The target is a DUF2845 domain-containing protein from Aliiglaciecola, possibly a single domain of it. Its binding site combines a helix bearing exposed hydrophobic side chains with neighbouring loops that carry charged groups.

Target sequence: MVFNFKRKCILGLCLIFSAGSAYADSMRCGSKLIKTGDSTIDVLLKCGDPNYKEDLSKHQKKHTRVNVERHLYKREKGQLQKILVFHDGVLVEIQNGPRN

Starting binder, a helical miniprotein of 85 residues: SEEEMNRKVAEAFRQFFRAQVRQLREFKGKNPKAVRIVLRRARKMLRTLEEYIREKVAARSISPETLAELRRIRRQARKFLRENQ

Predicted complex (target, then binder):
């Protein structure tokens, strides 16, 4: 029965290493859904003003021509905060933040 | 307020089209796929801008000042697309 105990421990270790990603596929605002590819305008019209904006273009090398902004949506109490990354007005990434 | 949101939307349109102009300058003559993407994105957003203007005028829910700004952005976006067909 030693092989059975060792197999169960190996499966447990695999589950631990399968921890989920911090990235998100979408953000929901009421009945409306935000996904990568949406514009800054789409997000503003669907979800309203973010809680915080950061212009990351100032920290890029002189030859980088991409305007990069990061918007934080704190969401409702108990929901995961959302961080939206825009390149030249297009949503390229949604990240999960801490639970609000 | 609704008018403060109108002003934020207008600024977002302005920045978006400015970004499309910059991307076109970067890719024109170098990357035809990227040029097509920029132009398609700009056309879609021009339609969104035209719809926004129509809705706000019909609802009488936008200041004359912000409406004038949106119409100026619309003229500039139309010119951009006309010149790069």
């Amino acid at each position: 029965m030693v092989f059975n105990f060792k197999r169960k421990c190996i499966l447990g270790l695999c589950l631990i290493f399968s921890a989920g990603s911090a990235y998100a596929d979408s953000m929901r605002c009421g009945s409306k859904l935000i996904k990568t590819g949406d514009s800054t305008i789409d997000v503003l019209l669907k979800c309203g003003d973010p809680n915080y904006k950061e212009d990351l273009s100032k920290h890029q090398k002189k030859h980088t021509r991409v305007n990069v902004e990061r918007h934080l949506y704190k969401r409702e109490k108990g929901q995961l905060q959302k961080i939206l990354v825009f390149h030249d007005g297009v949503l390229v990434e949604i990240q999960n933040g801490p639970r609000n | 307020s609704e008018e403060e949101m109108n002003r934020k939307v207008a600024e977002a349109f302005r920045q978006f089209f400015r970004a499309q102009v910059r991307q076109l300058r970067e890719f024109k003559g170098k990357n035809p796929k990227a040029v097509r993407i920029v132009l398609r994105r700009a056309r879609k957003m021009l339609r969104t801008l035209e719809e926004y203007i129509r809705e706000k005028v019909a609802a009488r829910s936008i200041s004359p000042e912000t409406l004038a700004e949106l119409r100026r952005i619309r003229r500039q976006a139309r010119k951009f697309l006309r010149e790069n067909q």

All structures here are predictions, and every effect on binding is computed from them rather than measured.

The binder's first helix lays Met5, Val9, Phe13 and Phe16 along the target's Ile41, Leu44 and Leu45. At one end, binder Lys8 pairs with target Asp49; at the other, binder Ala19, Arg22 and Gln23 meet target Asp88. The second helix contributes Arg41, Met45 and Tyr52. Each step mutates the baseline, the best design so far, and is compared with it.

The first step combines Arg22→Lys and Arg41→His, and the design comes out far behind in the prediction. Arg22 forms a salt bridge with target Asp88 and a hydrogen bond to the backbone of target Arg65, whereas the lysine only grazes target Asn67. His41 still rests on target Val90. The lost polar bonds are a plausible cause, but neither mutation is isolated here.

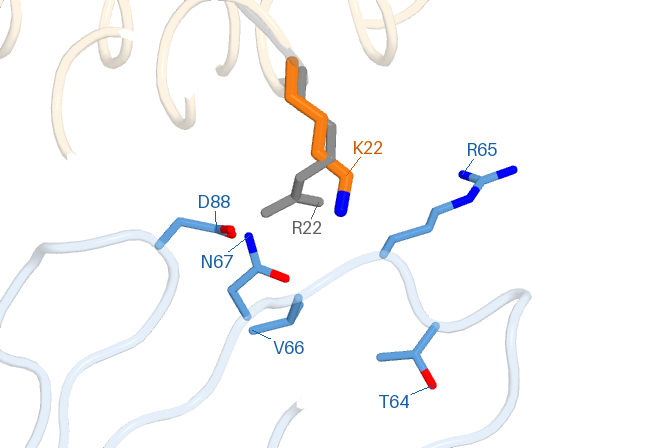
Arg22→Lys near target Arg65, Asn67 and Asp88, with the old side chain in gray, the new one in orange and target residues in blue. The close-ups each come from a single predicted structure, whose polar contacts are dashed; only those that persist from model to model count as bonds in the text.

With Gln15→Asn and Leu24→Met, the binder is predicted to bind better. Neither first-helix position touches the target consistently, before or after, and binder Val9 even loses its contact with target Leu45. The contacts do not explain the gain. Both mutations enter the baseline.

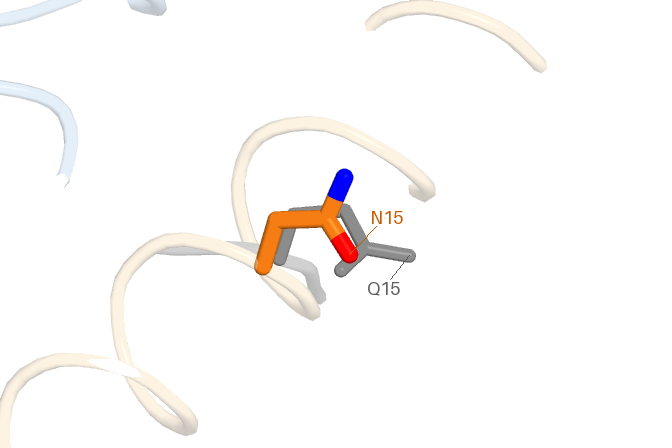
Gln15→Asn, with no target residue close enough to be drawn.

Ala12→His together with Gln23→Arg underperforms badly in silico. His12 keeps alanine's contact with target Ile41 and adds a hydrogen bond to target Thr40, while Arg23 replaces a hydrogen bond to target Asp88 with a salt bridge. However, binder Val9 leaves target Leu44, and binder Phe16 leaves target Ile41 and Gly89. The new polar bonds may come at the expense of close hydrophobic packing.

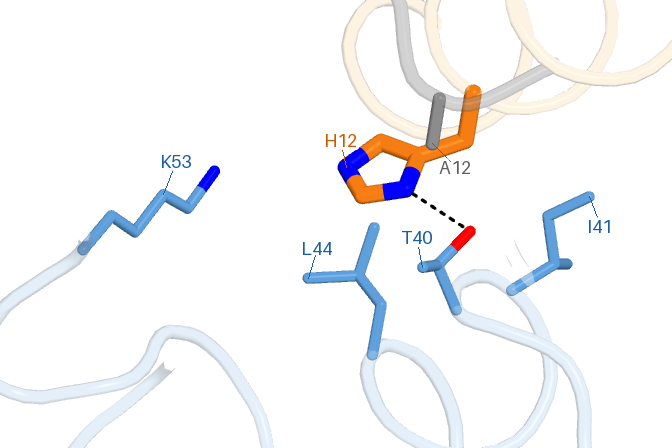
Ala12→His beside target Thr40, Ile41 and Leu44.

Next come Lys8→Gly and Arg22→Leu, which are predicted to bind far more weakly. The model no longer places the binder with confidence, so no new contacts can be described. The pair removes the salt bridges to target Asp49 and Asp88 at once, and glycine may also loosen the helix.

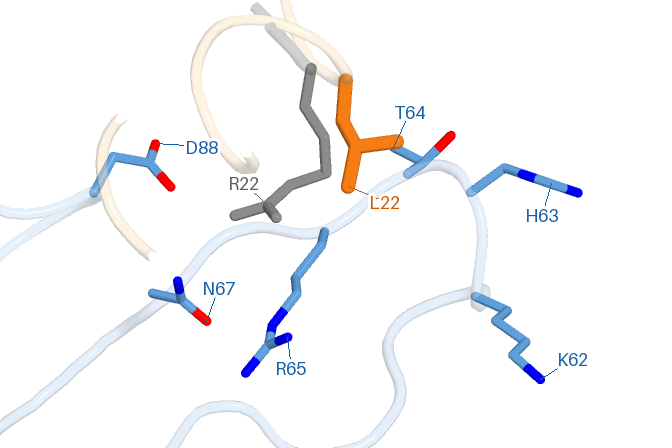
Arg22→Leu with target Arg65, Asn67 and Asp88.

Gln20→Arg, made alone, comes out ahead in the prediction. The glutamine hardly reaches target Asp88, but the longer arginine donates a hydrogen bond to that residue's backbone. Its reach and its positive charge near an acidic loop probably both help. Arg20 joins the baseline.

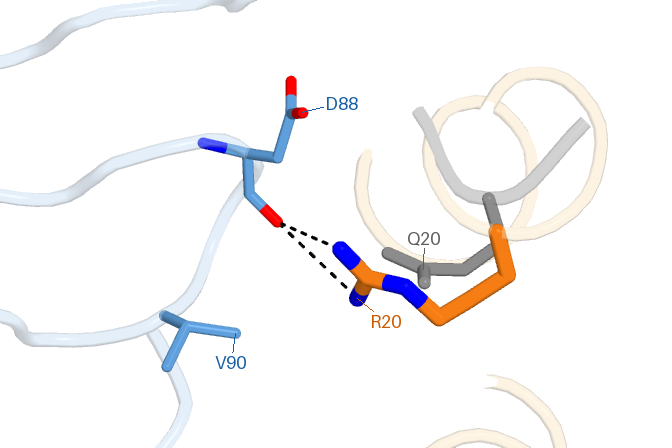
Gln20→Arg near target Asp88 and Val90.

Phe13→Asp leaves predicted binding about the same. The aspartate lies against target Ile41 as the ring does, although binder Met45 loses target Ser39 and Ile41. A carboxylate is ordinarily a poor partner for isoleucine, so this ring may contribute less than its location suggests. The baseline keeps Phe13.

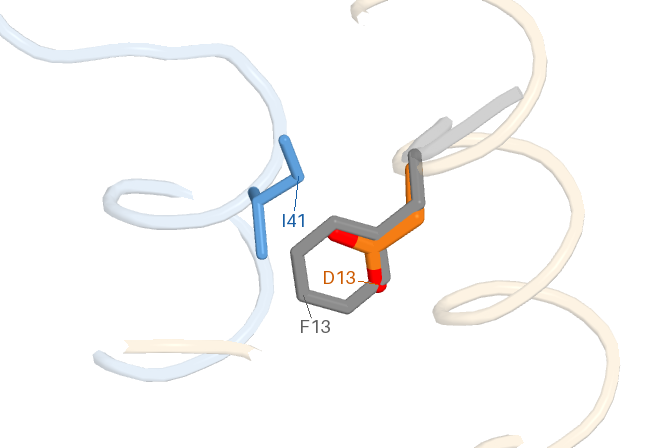
Phe13→Asp beside target Ile41.

Reversing a charge with Arg20→Glu puts the design far behind in the prediction. Glutamate cannot donate the hydrogen bond to the backbone of target Asp88 and finds no lasting partner. Binder Phe16 also loses target Gly89, and binder Met45 loses target Ser39. Repulsion from the aspartate is a likely cause.

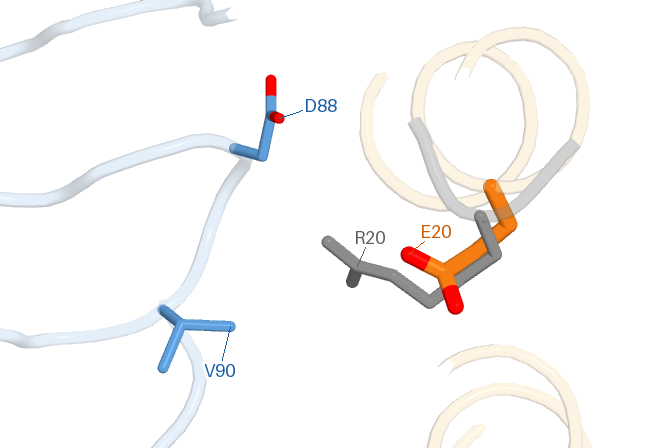
Arg20→Glu near target Asp88 and Val90.

The pair Lys8→Ser and Arg20→Gln is predicted to bind much worse. Ser8 hydrogen-bonds to target Asp49 but offers neither lysine's charge nor its packing, and Gln20 again only brushes target Asp88. Undoing the earlier gain presumably explains part of the drop, and the missing salt bridge may add to it.

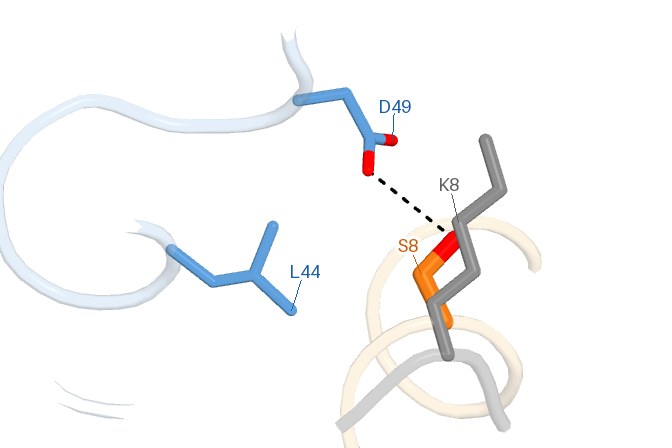
Lys8→Ser beside target Leu44 and Asp49.

On the second helix, Tyr52→Phe makes little difference in silico. Both rings lie on target Leu45, which suggests that the hydroxyl is dispensable. Tyr52 stays.

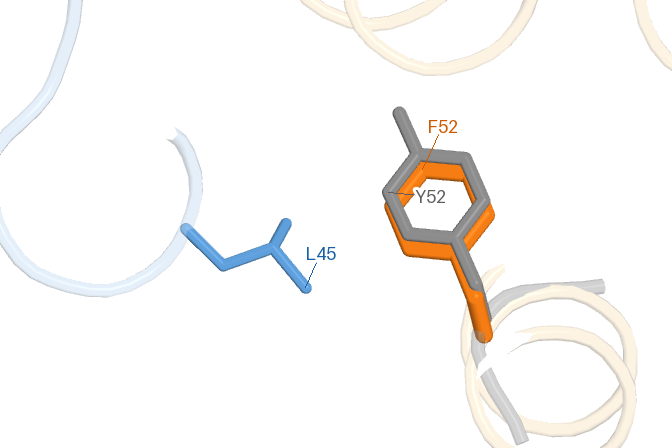
Tyr52→Phe against target Leu45.

Arg20→Phe comes out level with the baseline in the prediction. The hydrogen bond to target Asp88 disappears, and the ring makes no persistent contact. Binder Phe16 gains target Asp88 and Val90, while binder Ala12 loses target Ile41 and binder Met45 loses target Ser39 and Ile41. The shifted packing may compensate, so a positive charge is not the only option here. Arg20 is retained.

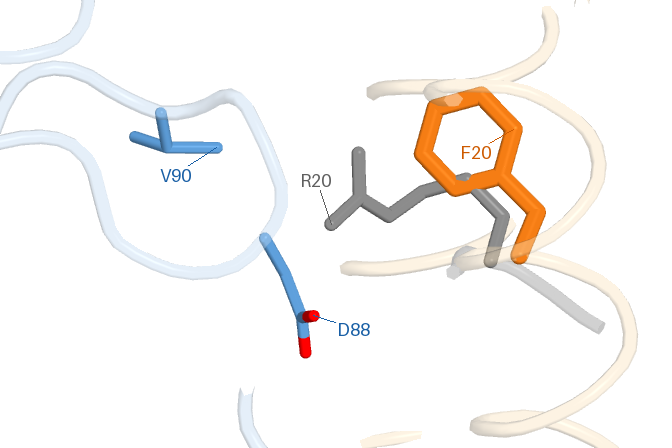
Arg20→Phe near target Asp88 and Val90.

Arg41→Tyr with Met45→Ile is predicted to bind about as well as the baseline. Tyr41 maintains the contact with target Val90 and adds a hydrogen bond to the backbone of target Gly37. The shorter Ile45 touches target Ser39 but no longer target Ile41. A gain and a loss may cancel, and neither mutation is adopted.

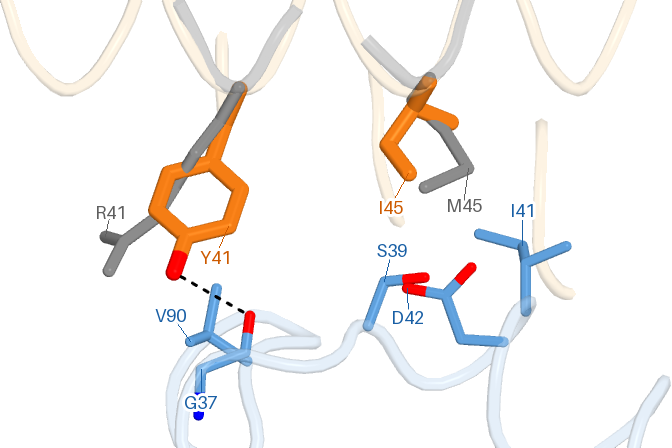
Met45→Ile and Arg41→Tyr among target Gly37, Ser39, Ile41 and Val90.

When Phe16→Tyr accompanies Ala19→Met, the design falls far behind in the prediction. Phe16 sits against target Ser39, Ile41 and Gly89, but the tyrosine only skims Thr40, Ile41 and Gly89. Met19 reaches target Asn67 as well as Asp88. Meanwhile, binder Arg22 loses its salt bridge, binder Met5 leaves target Leu44, and binder Met45 leaves target Ser39. The added bulk may prop the helix away from the surface.

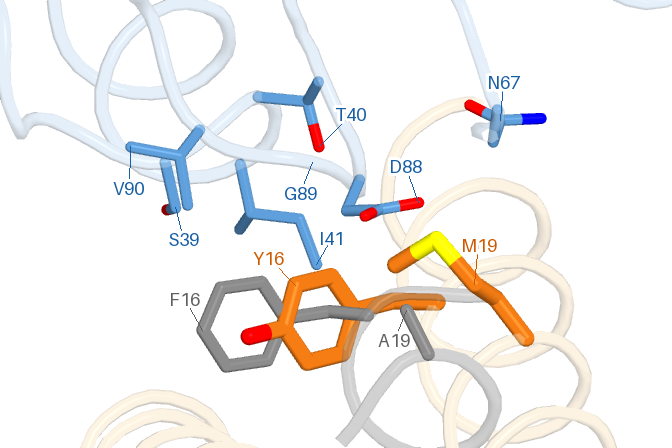
Phe16→Tyr and Ala19→Met with target Ile41, Asn67, Asp88 and Gly89.

Phe16→Met and Arg22→Tyr together underperform by a wide margin in silico. Met16 touches the same target residues as the phenylalanine. Tyr22 still leans on target Arg65, but loses the hydrogen bond to its backbone and the salt bridge to target Asp88. Binder Met45 also disengages. The lost charge pair is a reasonable suspect, though a flexible methionine may also fill the space less well than a ring.

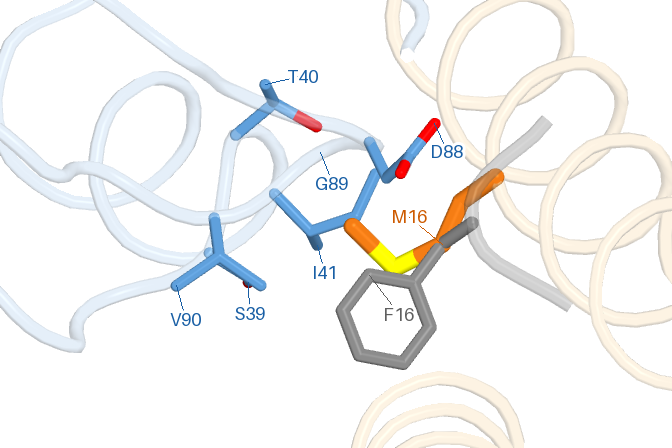
Phe16→Met beside target Ser39, Ile41 and Gly89.

With Val9→Pro, much weaker binding is predicted. Valine spans target Leu44 and Leu45, whereas proline touches only Leu44. Binder Met5 loses that leucine, and binder Met45 loses target Ser39. Proline lacks the amide hydrogen that a helix relies on, so it probably distorts this stretch.

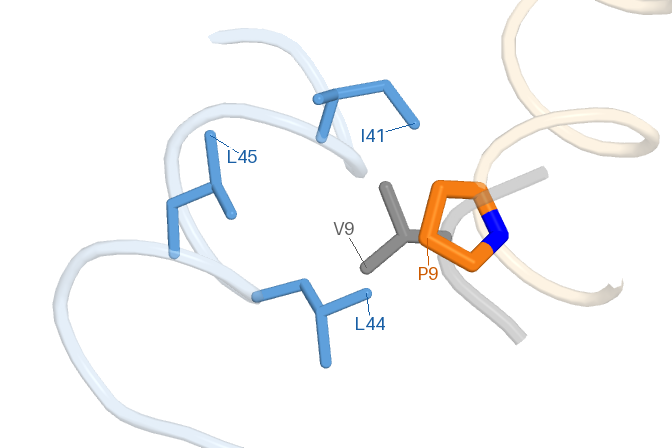
Val9→Pro facing target Ile41, Leu44 and Leu45.

Gln23→Arg, now on its own, neither gains nor loses appreciably in the prediction. Its hydrogen bond to target Asp88 becomes a salt bridge, and binder Glu26 pairs with target Arg65. Gln23 stays. Although the baseline has changed since, this result points to His12 as the likelier problem in the earlier pairing.

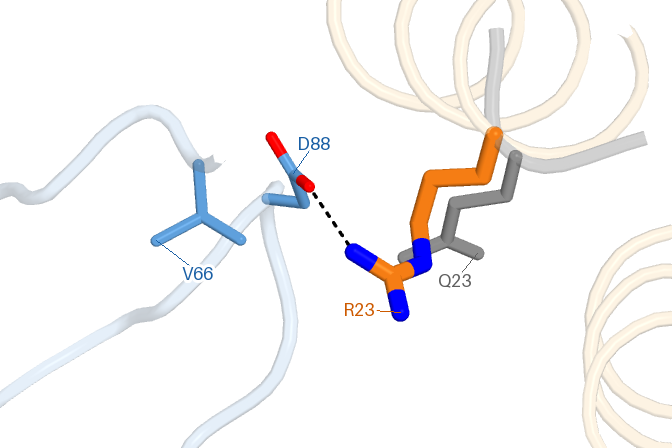
Gln23→Arg near target Val66 and Asp88.

Arg22→Lys alone roughly matches the baseline in silico and is not kept. This time lysine preserves both the salt bridge to target Asp88 and the hydrogen bond to the backbone of target Arg65, though binder Phe16 loses target Gly89. The first step's drop may therefore reflect His41, the combination, or the different baseline.

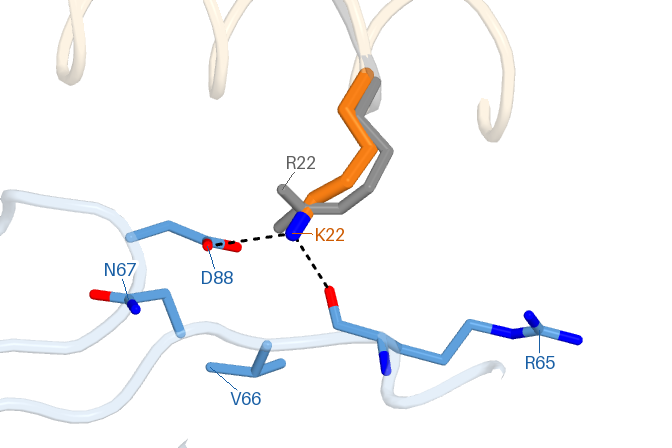
Arg22→Lys among target Arg65, Asn67 and Asp88.

Thr48→Tyr, on the second helix, is predicted to bind far worse. Threonine lightly touches target Ile41 and Leu45. Tyrosine instead lies against target Asp42 and hydrogen-bonds to it, while binder Met45 loses target Ser39. The ring may be too large for this gap, or may cover a carboxylate better left exposed.

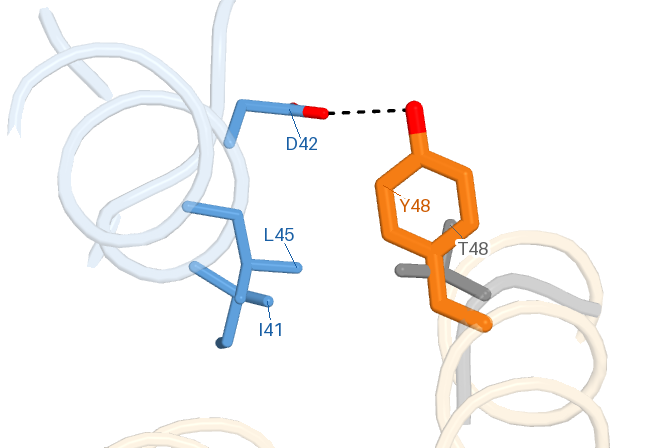
Thr48→Tyr beside target Ile41, Asp42 and Leu45.

Phe16→Tyr paired with Arg72→Glu leaves predicted binding essentially unchanged, and the baseline stands. Tyr16 now keeps the contacts with target Ser39, Ile41 and Gly89, although binder Met45 loses Ser39. Position 72, on the third helix, has no regular contact with either side chain. Tyrosine thus seems tolerable, which implicates Met19, alone or combined with it, in the earlier drop.

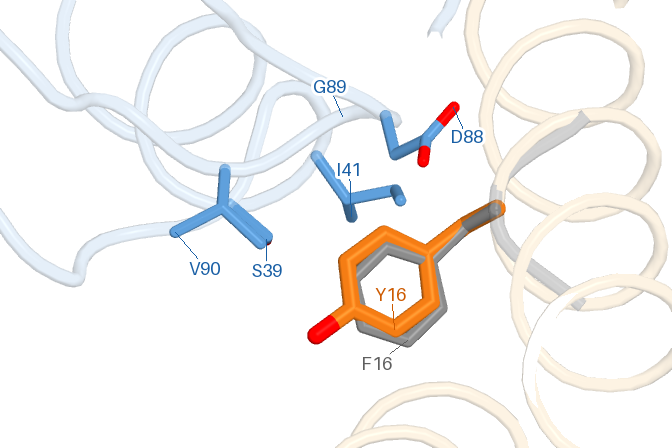
Phe16→Tyr beside target Ser39, Ile41 and Gly89.

The best design carries Gln15→Asn, Leu24→Met and Gln20→Arg. It far outperforms the start in silico, with a confidently predicted interface that also includes a salt bridge from binder Lys44 to target Asp42.

Final sequence: SEEEMNRKVAEAFRNFFRARVRQMREFKGKNPKAVRIVLRRARKMLRTLEEYIREKVAARSISPETLAELRRIRRQARKFLRENQ

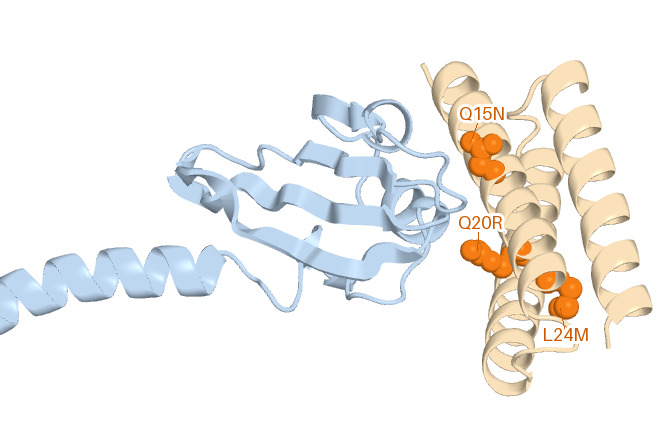
The final complex, with the target in pale blue, the binder in pale orange and side chains that differ from the start as orange spheres.

The predictions favor an unbroken helix laid across the target's Ile41, Leu44 and Leu45. On the binder, that means hydrophobic side chains at positions 5 and 9, a ring at 16 and, judging from paired mutations, small residues at 12 and 19. Positions 13 and 23 are more forgiving, as are 41, 45 and 52 for some substitutions.

They also favor positive charge at both ends of this strip: binder Lys8 facing target Asp49, and arginine or lysine at binder position 22 facing target Asp88. Position 20 prefers arginine to glutamine, with phenylalanine doing about as well. The changes to avoid are glutamate at 20, proline at 9, tyrosine at 48 and, probably, loss of the charge at 8 or 22. An added hydrogen bond is no guarantee of better predicted binding, especially when the surrounding packing suffers.